Scientist: The target is 8-oxo-dGTP diphosphatase from Pseudomonadota: MRFRKEIQALPRPDHLIREPAMKVIAVVAGVIEDDRGQVLIARRHADSHAGGFWEFPGGKLEPGESAEQALRRELQEELGIEIHGVEPVASFSHRYPDRVIRLQAFRVLDYSGEVRACEGQPLQWVAVDALNTVGLLPADAPVVDALSRSADRISRSR

The starting design is an 83-residue minibinder: MRRRRLGRYDDPPDPEMDKIMAPFMREFERVVATGDARRLLAYADFLESFAEEYLEGEPDLAFYYDLASYLIQNLRRIAAALQ

Backbone model:
């Protein structure tokens, strides 16, 4: 098995007196449901970083964008839809050694247009209770947890 | 030219590790489809050994450690639900 053997020889953080400031990346994700309550996920292109893994549609905020503006732009670009209203699902931070990902996930309340793979990416509609059977990016795991808790509360309150 | 293939997290790509993780993802899908708890747990153990030996404690590989850890967690969760 071939790996970068030099990895273990890299400088360690404990050599630093002061750690550098963490890069913060703001990201949005959209939870889009069909009329059966299934949610839409997109597969990362095989030739991309983490190719073959799945994710909720979305992307980075651009300078000056609100989270909702970024989500509207990303979903139009990726899926060809225009969203109408959003509701927060989860907000969380995911830490890597050199950056922090701040992700805001929104449930899309309504949209116009037909969902399409505008970037050629595979799309899949998945029941919430089956989301743990797909390989989602780890940063999306808290969105799955939030969706699962909402579904459980609705079922129990009957 | 593709649109900034770094994706939504600006993770720098590691082509060697991406080539290794892709078969791991395909095997994950295959093993989950079997519905066989023993195979799910065996694969989780394999991924855990790989992550501990090659990924753990390496800052440049933290993203890949997270990928493996999440697959392991899901395999064990699914296997527990099958028993």
């Amino acid at each position: 098995m071939r790996f970068r053997k030099e990895i273990q020889a890299l400088p360690r953080p404990d050599h630093l007196i002061r750690e550098p400031a963490m890069k913060v990346i703001a990201v949005v994700a959209g939870v889009i449901e069909d009329d059966r309550g299934q949610v839409l996920i997109a597969r990362r292109h095989a030739d991309s970083h983490a190719g073959g893994f799945w994710e909720f549609p979305g992307g980075k905020l651009e300078p000056g964008e609100s989270a909702e503006q970024a989500l509207r732009r990303e979903l139009q670009e990726e899926l060809g839809i225009e969203i109408h209203g959003v509701e927060p699902v989860a907000s969380f931070s995911h830490r890597y050694p050199d950056r922090v990902i701040r992700l805001q996930a929104f449930r899309v309340l309504d949209y116009s247009g037909e969902v399409r793979a505008c970037e050629g990416q595979p799309l899949q509609w998945v029941a919430v209770d089956a989301l743990n059977t797909v390989g989602l990016l780890p940063a999306d795991a808290p969105v799955v947890d939030a969706l699962s808790r909402s579904a459980d509360r609705i079922s129990r309150s009957r | 030219m593709r649109r900034r293939r770094l994706g939504r997290y600006d993770d720098p790509p590691d082509p060697e590790m991406d080539k290794i993780m892709a078969p791991f993802m395909r095997e994950f899908e295959r093993v989950v489809a079997t519905g066989d708890a023993r195979r799910l747990l065996a694969y989780a153990d394999f991924l855990e050994s790989f992550a501990e030996e090659y990924l753990e404690g390496e800052p440049d590989l933290a993203f890949y450690y997270d990928l493996a850890s999440y697959l392991i967690q899901n395999l064990r969760r699914i296997a527990a639900a099958l028993q």

How does it sit?

Colleague: All the structures and binding effects here come from computation, not experiment. A binder loop, Arg8 to Asp11, reaches into a site of mixed charged and nonpolar side chains. The binder's first helix runs past target Phe53, Arg43 and Thr133, while its third lies against target His49, Tyr96 and Pro138.

Scientist: In the first round, is binding impaired by Asp18His?

Colleague: Yes, it's predicted to be impaired. Asp18, in the binder's first helix, hydrogen-bonds to the backbone of target Ala50. A bulkier histidine may not reproduce that geometry, though the variant's placement is too uncertain to tell.

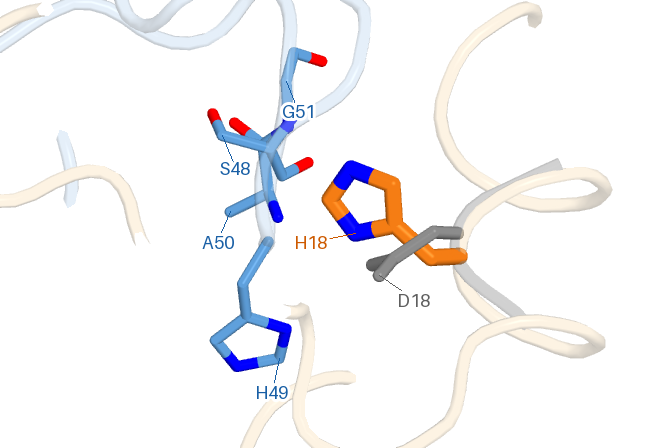
Asp18His overlaid on the earlier pose near target His49 and Ala50, with the old side chain gray, the new one orange and target residues blue. Dashes in these pictures mark polar contacts in a single prediction; the text counts only contacts that most of the models share.

Scientist: Were the binder to carry Arg8Ala/Asp10Leu, how would it fare?

Colleague: Likely worse than the start. In the binder's loop, Arg8 forms salt bridges with target Glu55 and Asp140, and Asp10 with target Lys23 and Lys60. Nonpolar replacements cannot pair with those charges, a plausible cost, but no reliable pose emerges and this round cannot separate the changes.

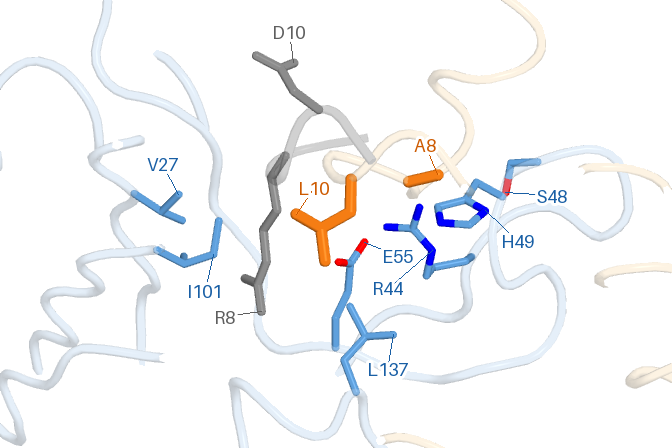
Arg8Ala/Asp10Leu overlaid on the earlier pose, with target Val27, Arg44 and Glu55.

Scientist: What's the binding verdict on Tyr9Glu?

Colleague: Unfavorable: weaker predicted binding. The binder's loop rests Tyr9 against target Ile101, Leu137 and Ala139. The new contacts are uncertain, but a charged glutamate probably suits that nonpolar patch less than an aromatic ring does.

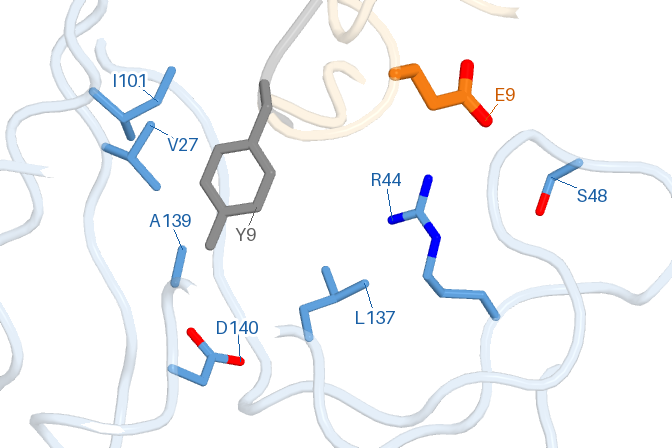
Tyr9Glu superimposed on the earlier pose, beside target Ile101, Leu137 and Ala139.

Scientist: Does Tyr70Trp push the affinity up or down?

Colleague: Down, in the prediction. Tyr70, on the binder's third helix, fits against target Leu136, Pro138 and Ala141. Tryptophan's larger ring system may be awkward there, although there is no dependable pose to confirm it.

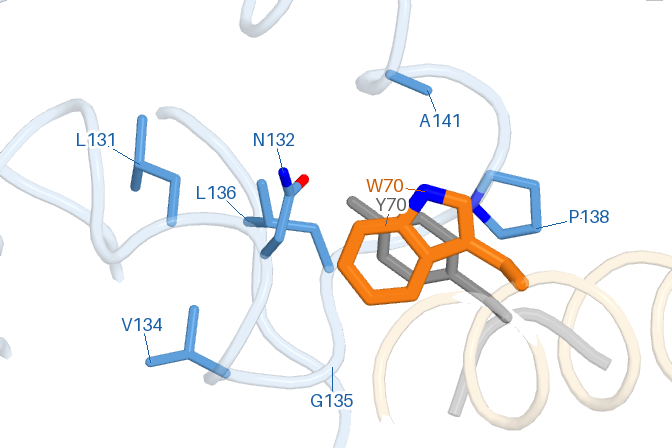
Tyr70Trp with target Leu136, Pro138 and Ala141.

Scientist: Does Gly57Asp/Asp66Met impair binding?

Colleague: Yes, modelled binding is impaired. Binder Gly57 lies in a loop without lasting target contact, while Asp66, on the third helix, hydrogen-bonds to target His94 and touches Tyr96 and Pro138. The variant can't be placed with confidence. Methionine might crowd the site, or losing glycine might strain the loop; either change could be responsible.

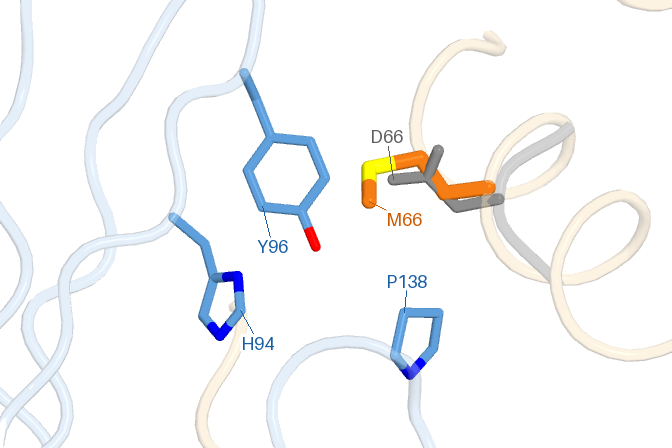
Asp66Met with target His94, Tyr96 and Pro138.

Scientist: Before I put Asp11Ile/Arg26Phe on the order sheet, does it hurt binding?

Colleague: No, it's predicted to help greatly, and this variant becomes the current lead. Binder Asp11 touches target His49 and forms a salt bridge with Arg99. Isoleucine instead lies against target Tyr96 and Arg99, its backbone hydrogen-bonding to His49. On the binder's first helix, Arg26 has no persistent partner, whereas phenylalanine rests against target Arg43. Added nonpolar contact may explain the gain, but neither change can be credited alone.

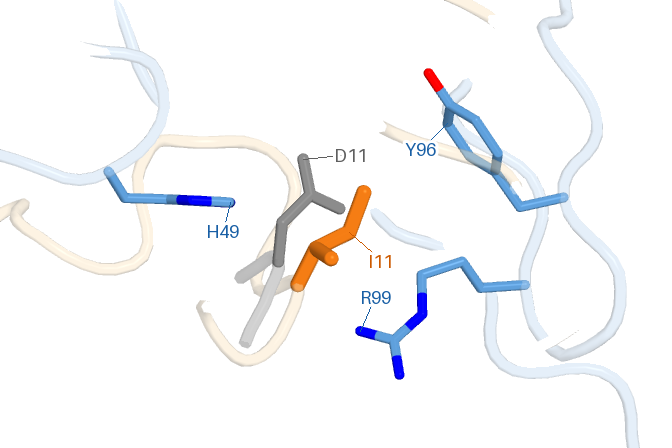
Asp11Ile with target His49, Tyr96 and Arg99.

Scientist: Is binding impaired by adding Phe28Tyr?

Colleague: Not at all; computed binding is enhanced, and the change is kept. On the binder's first helix, Phe28 touches target Thr133 and Val134. Tyrosine stays against Thr133 and hydrogen-bonds to its backbone, so the added hydroxyl seems useful beside exposed main chain. Binder Arg77 also gains a hydrogen bond to the backbone of target Asn132, while binder Asn74 loses touch with that residue.

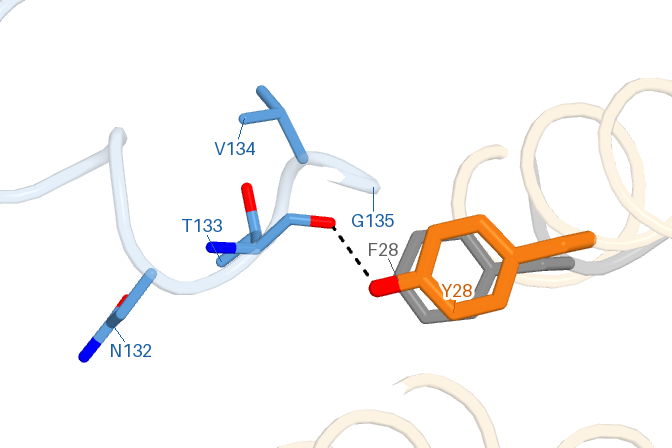
Phe28Tyr with target Asn132, Thr133 and Val134.

Scientist: How would Tyr9Gly/Ala22His fare against the current lead?

Colleague: Likely far worse. Binder Tyr9 now contacts target Val27, Ile101, Leu137 and Ala139 and hydrogen-bonds to Asp140; glycine has no side chain to fill that space. Ala22, on the binder's first helix, only grazes target Ala46 and Gly51, where histidine might be cramped. Losing the ring is a plausible cause, but the changes come together and the pose is unresolved.

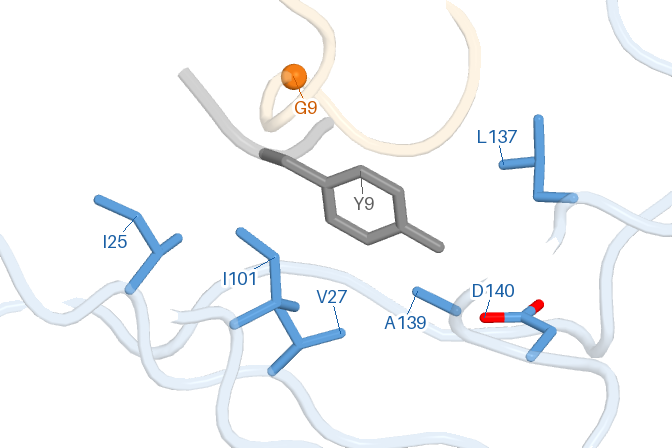
Tyr9Gly overlaid on the earlier pose, with target Val27, Ile101, Leu137 and Asp140.

Scientist: What's the verdict on Asp10Leu alone?

Colleague: Unfavorable: much weaker predicted binding. In the current lead, Asp10 forms a salt bridge with target Lys60, touches Ile25 and bonds through its backbone to Arg99. No trustworthy pose emerges with leucine, but since it is roughly similar in shape, I infer that the negative charge matters.

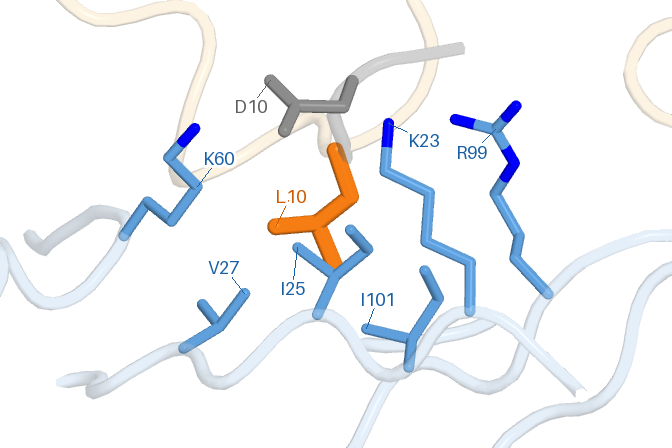
Asp10Leu superimposed on the earlier pose, near target Lys23, Ile25, Lys60 and Arg99.

Scientist: I'd welcome your opinion on whether Met25Ala pushes affinity up or down.

Colleague: Up, by the prediction, so it joins the current lead. Met25, on the binder's first helix, touches target Gly52, Phe53 and Gly135; alanine keeps Gly52 and Phe53. Binder Tyr28 gains contact with target Val134 and Gly135, and its hydrogen bond moves from the backbone of Thr133 to that of Asn132. The smaller residue may let that ring settle, apparently outweighing lost hydrogen bonds from binder Tyr9 to target Asp140 and binder Arg77 to target Asn132.

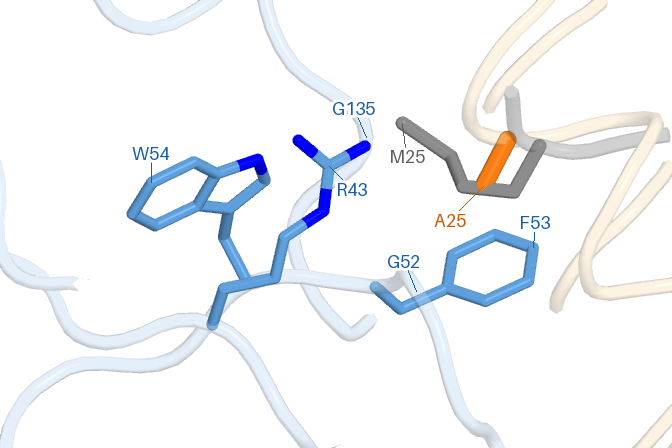
Met25Ala with target Gly52, Phe53 and Gly135.

Scientist: Does Phe63Tyr impair binding?

Colleague: Yes, binding is expected to weaken. Phe63, on the binder's third helix, sits against target His49, Ala50 and Tyr96. Tyrosine gives up Ala50 and hydrogen-bonds to target Asp98 and Arg99, while binder Ile11 loses its packing against target Tyr96 and Arg99. Despite some gains elsewhere, the hydroxyl may disrupt more than it adds.

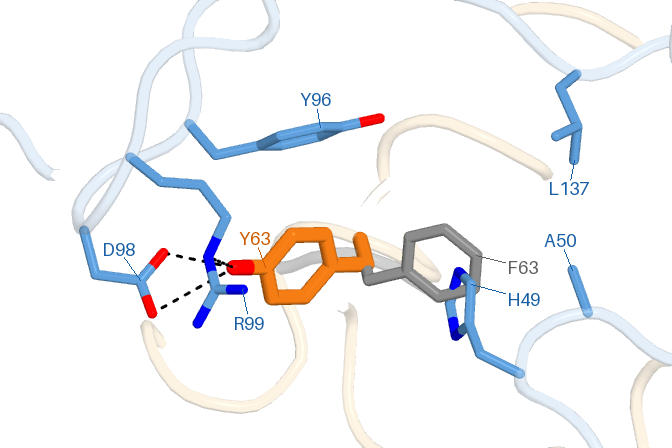
Phe63Tyr with target His49, Tyr96, Asp98 and Arg99.

Scientist: Before I order Glu29Ser, tell me: does it hurt?

Colleague: Yes, predicted binding suffers badly. From the binder's first helix, Glu29 forms a salt bridge with target Arg43, hydrogen-bonds to Trp54 and touches Val134. Serine merely brushes target Thr133, Val134 and Gly135, presumably lacking both the reach and the charge.

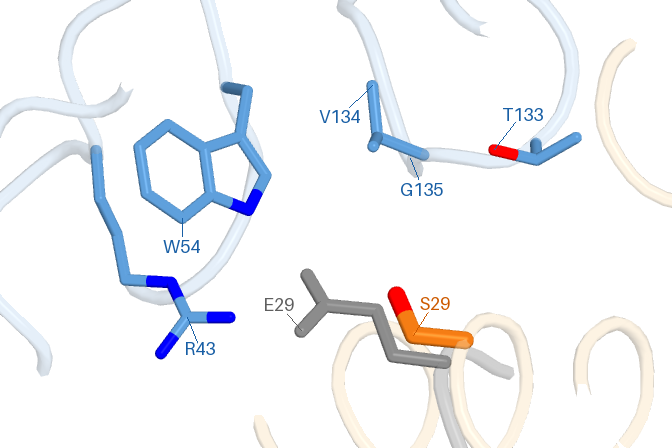
Glu29Ser with target Arg43, Trp54 and Val134.

Scientist: Is binding impaired by Arg4Glu?

Colleague: No, modelled binding is preserved, and the current lead stays as it is. Neither side chain at this binder loop position engages the target consistently, which probably explains why reversing the charge matters so little.

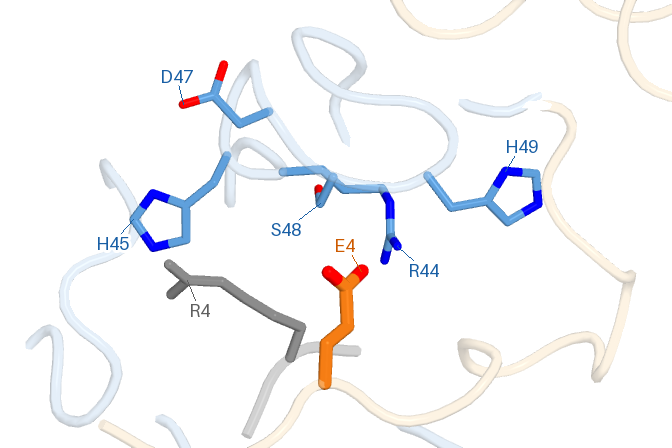
Arg4Glu with target Arg44, His45 and Asp47.

Scientist: Were the binder to carry Asp18Ser, how would it fare?

Colleague: Likely far worse than the current lead. Binder Asp18 leans on target His49 and hydrogen-bonds to the backbone of Ala50; serine only skims them and Ser48. Binder Tyr9 also loses contacts with target Val27 and Arg99, and binder Met21 with target Phe53. With histidine unfavorable too, aspartate's particular reach and charge may help seat the wider interface.

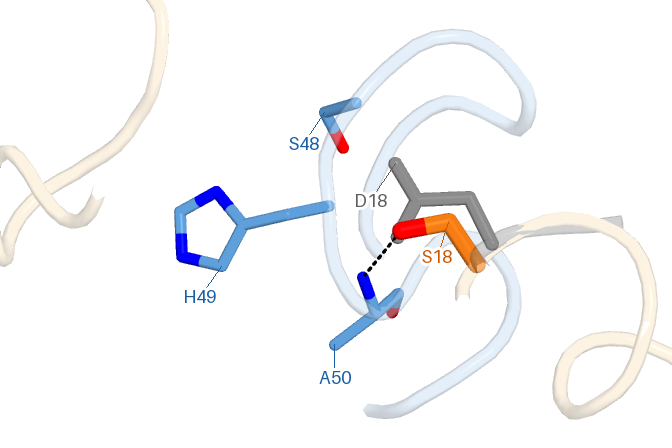
Asp18Ser with target Ser48, His49 and Ala50.

Scientist: What's the binding verdict on Asp66Gly?

Colleague: Indifferent: no real change is predicted, so it isn't adopted. Binder Asp66 hydrogen-bonds to target His94 and Tyr96, whereas glycine retains only faint contact with Pro138. The contacts don't explain this tolerance. It suggests that Gly57Asp/Asp66Met suffers from something other than losing aspartate's bonds.

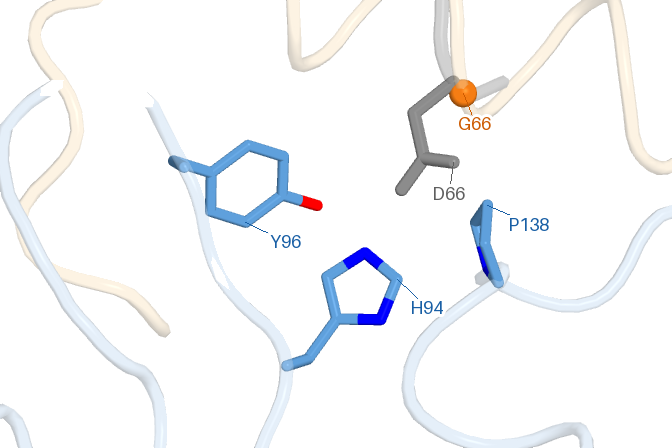
Asp66Gly with target His94, Tyr96 and Pro138.

Scientist: Which design comes out best overall?

Colleague: The one carrying Asp11Ile/Met25Ala/Arg26Phe/Phe28Tyr, with a confidently modelled interface and far better predicted binding than the start: MRRRRLGRYDIPPDPEMDKIMAPFAFEYERVVATGDARRLLAYADFLESFAEEYLEGEPDLAFYYDLASYLIQNLRRIAAALQ

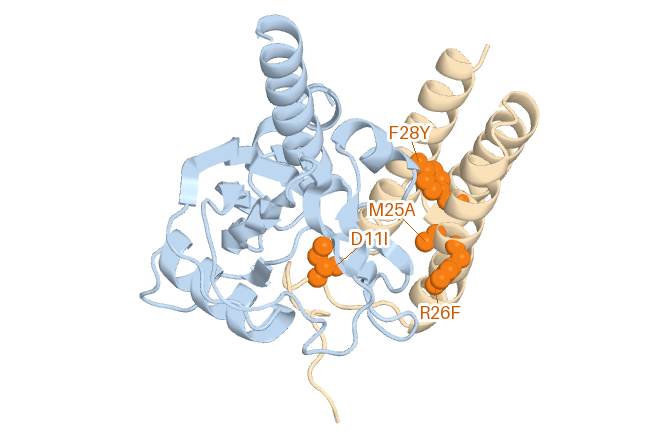
The whole final complex, with the target pale blue, the binder pale orange and side chains that differ from the start as orange spheres.

Scientist: So what does this target want from a binder?

Colleague: The predictions favor acidic side chains at binder positions 10, 18 and 29, facing the target's Lys23 and Lys60, its Ala50 backbone, and its Arg43 and Trp54, respectively. They favor tyrosine at binder positions 9 and 70 against nonpolar patches, and phenylalanine at 63. Binder Arg8 pairs with target Glu55, though its contribution isn't isolated.

They also favor binder Ile11 and Phe26, judged only as a pair, and a small Ala25 beside Tyr28, whose hydroxyl reaches target backbone. Binder position 4 tolerates glutamate, and 66 tolerates glycine. They argue against replacing those three acids, stripping the ring from position 9, enlarging it at 70, or adding a hydroxyl at 63, where new hydrogen bonds appear to come at the expense of packing.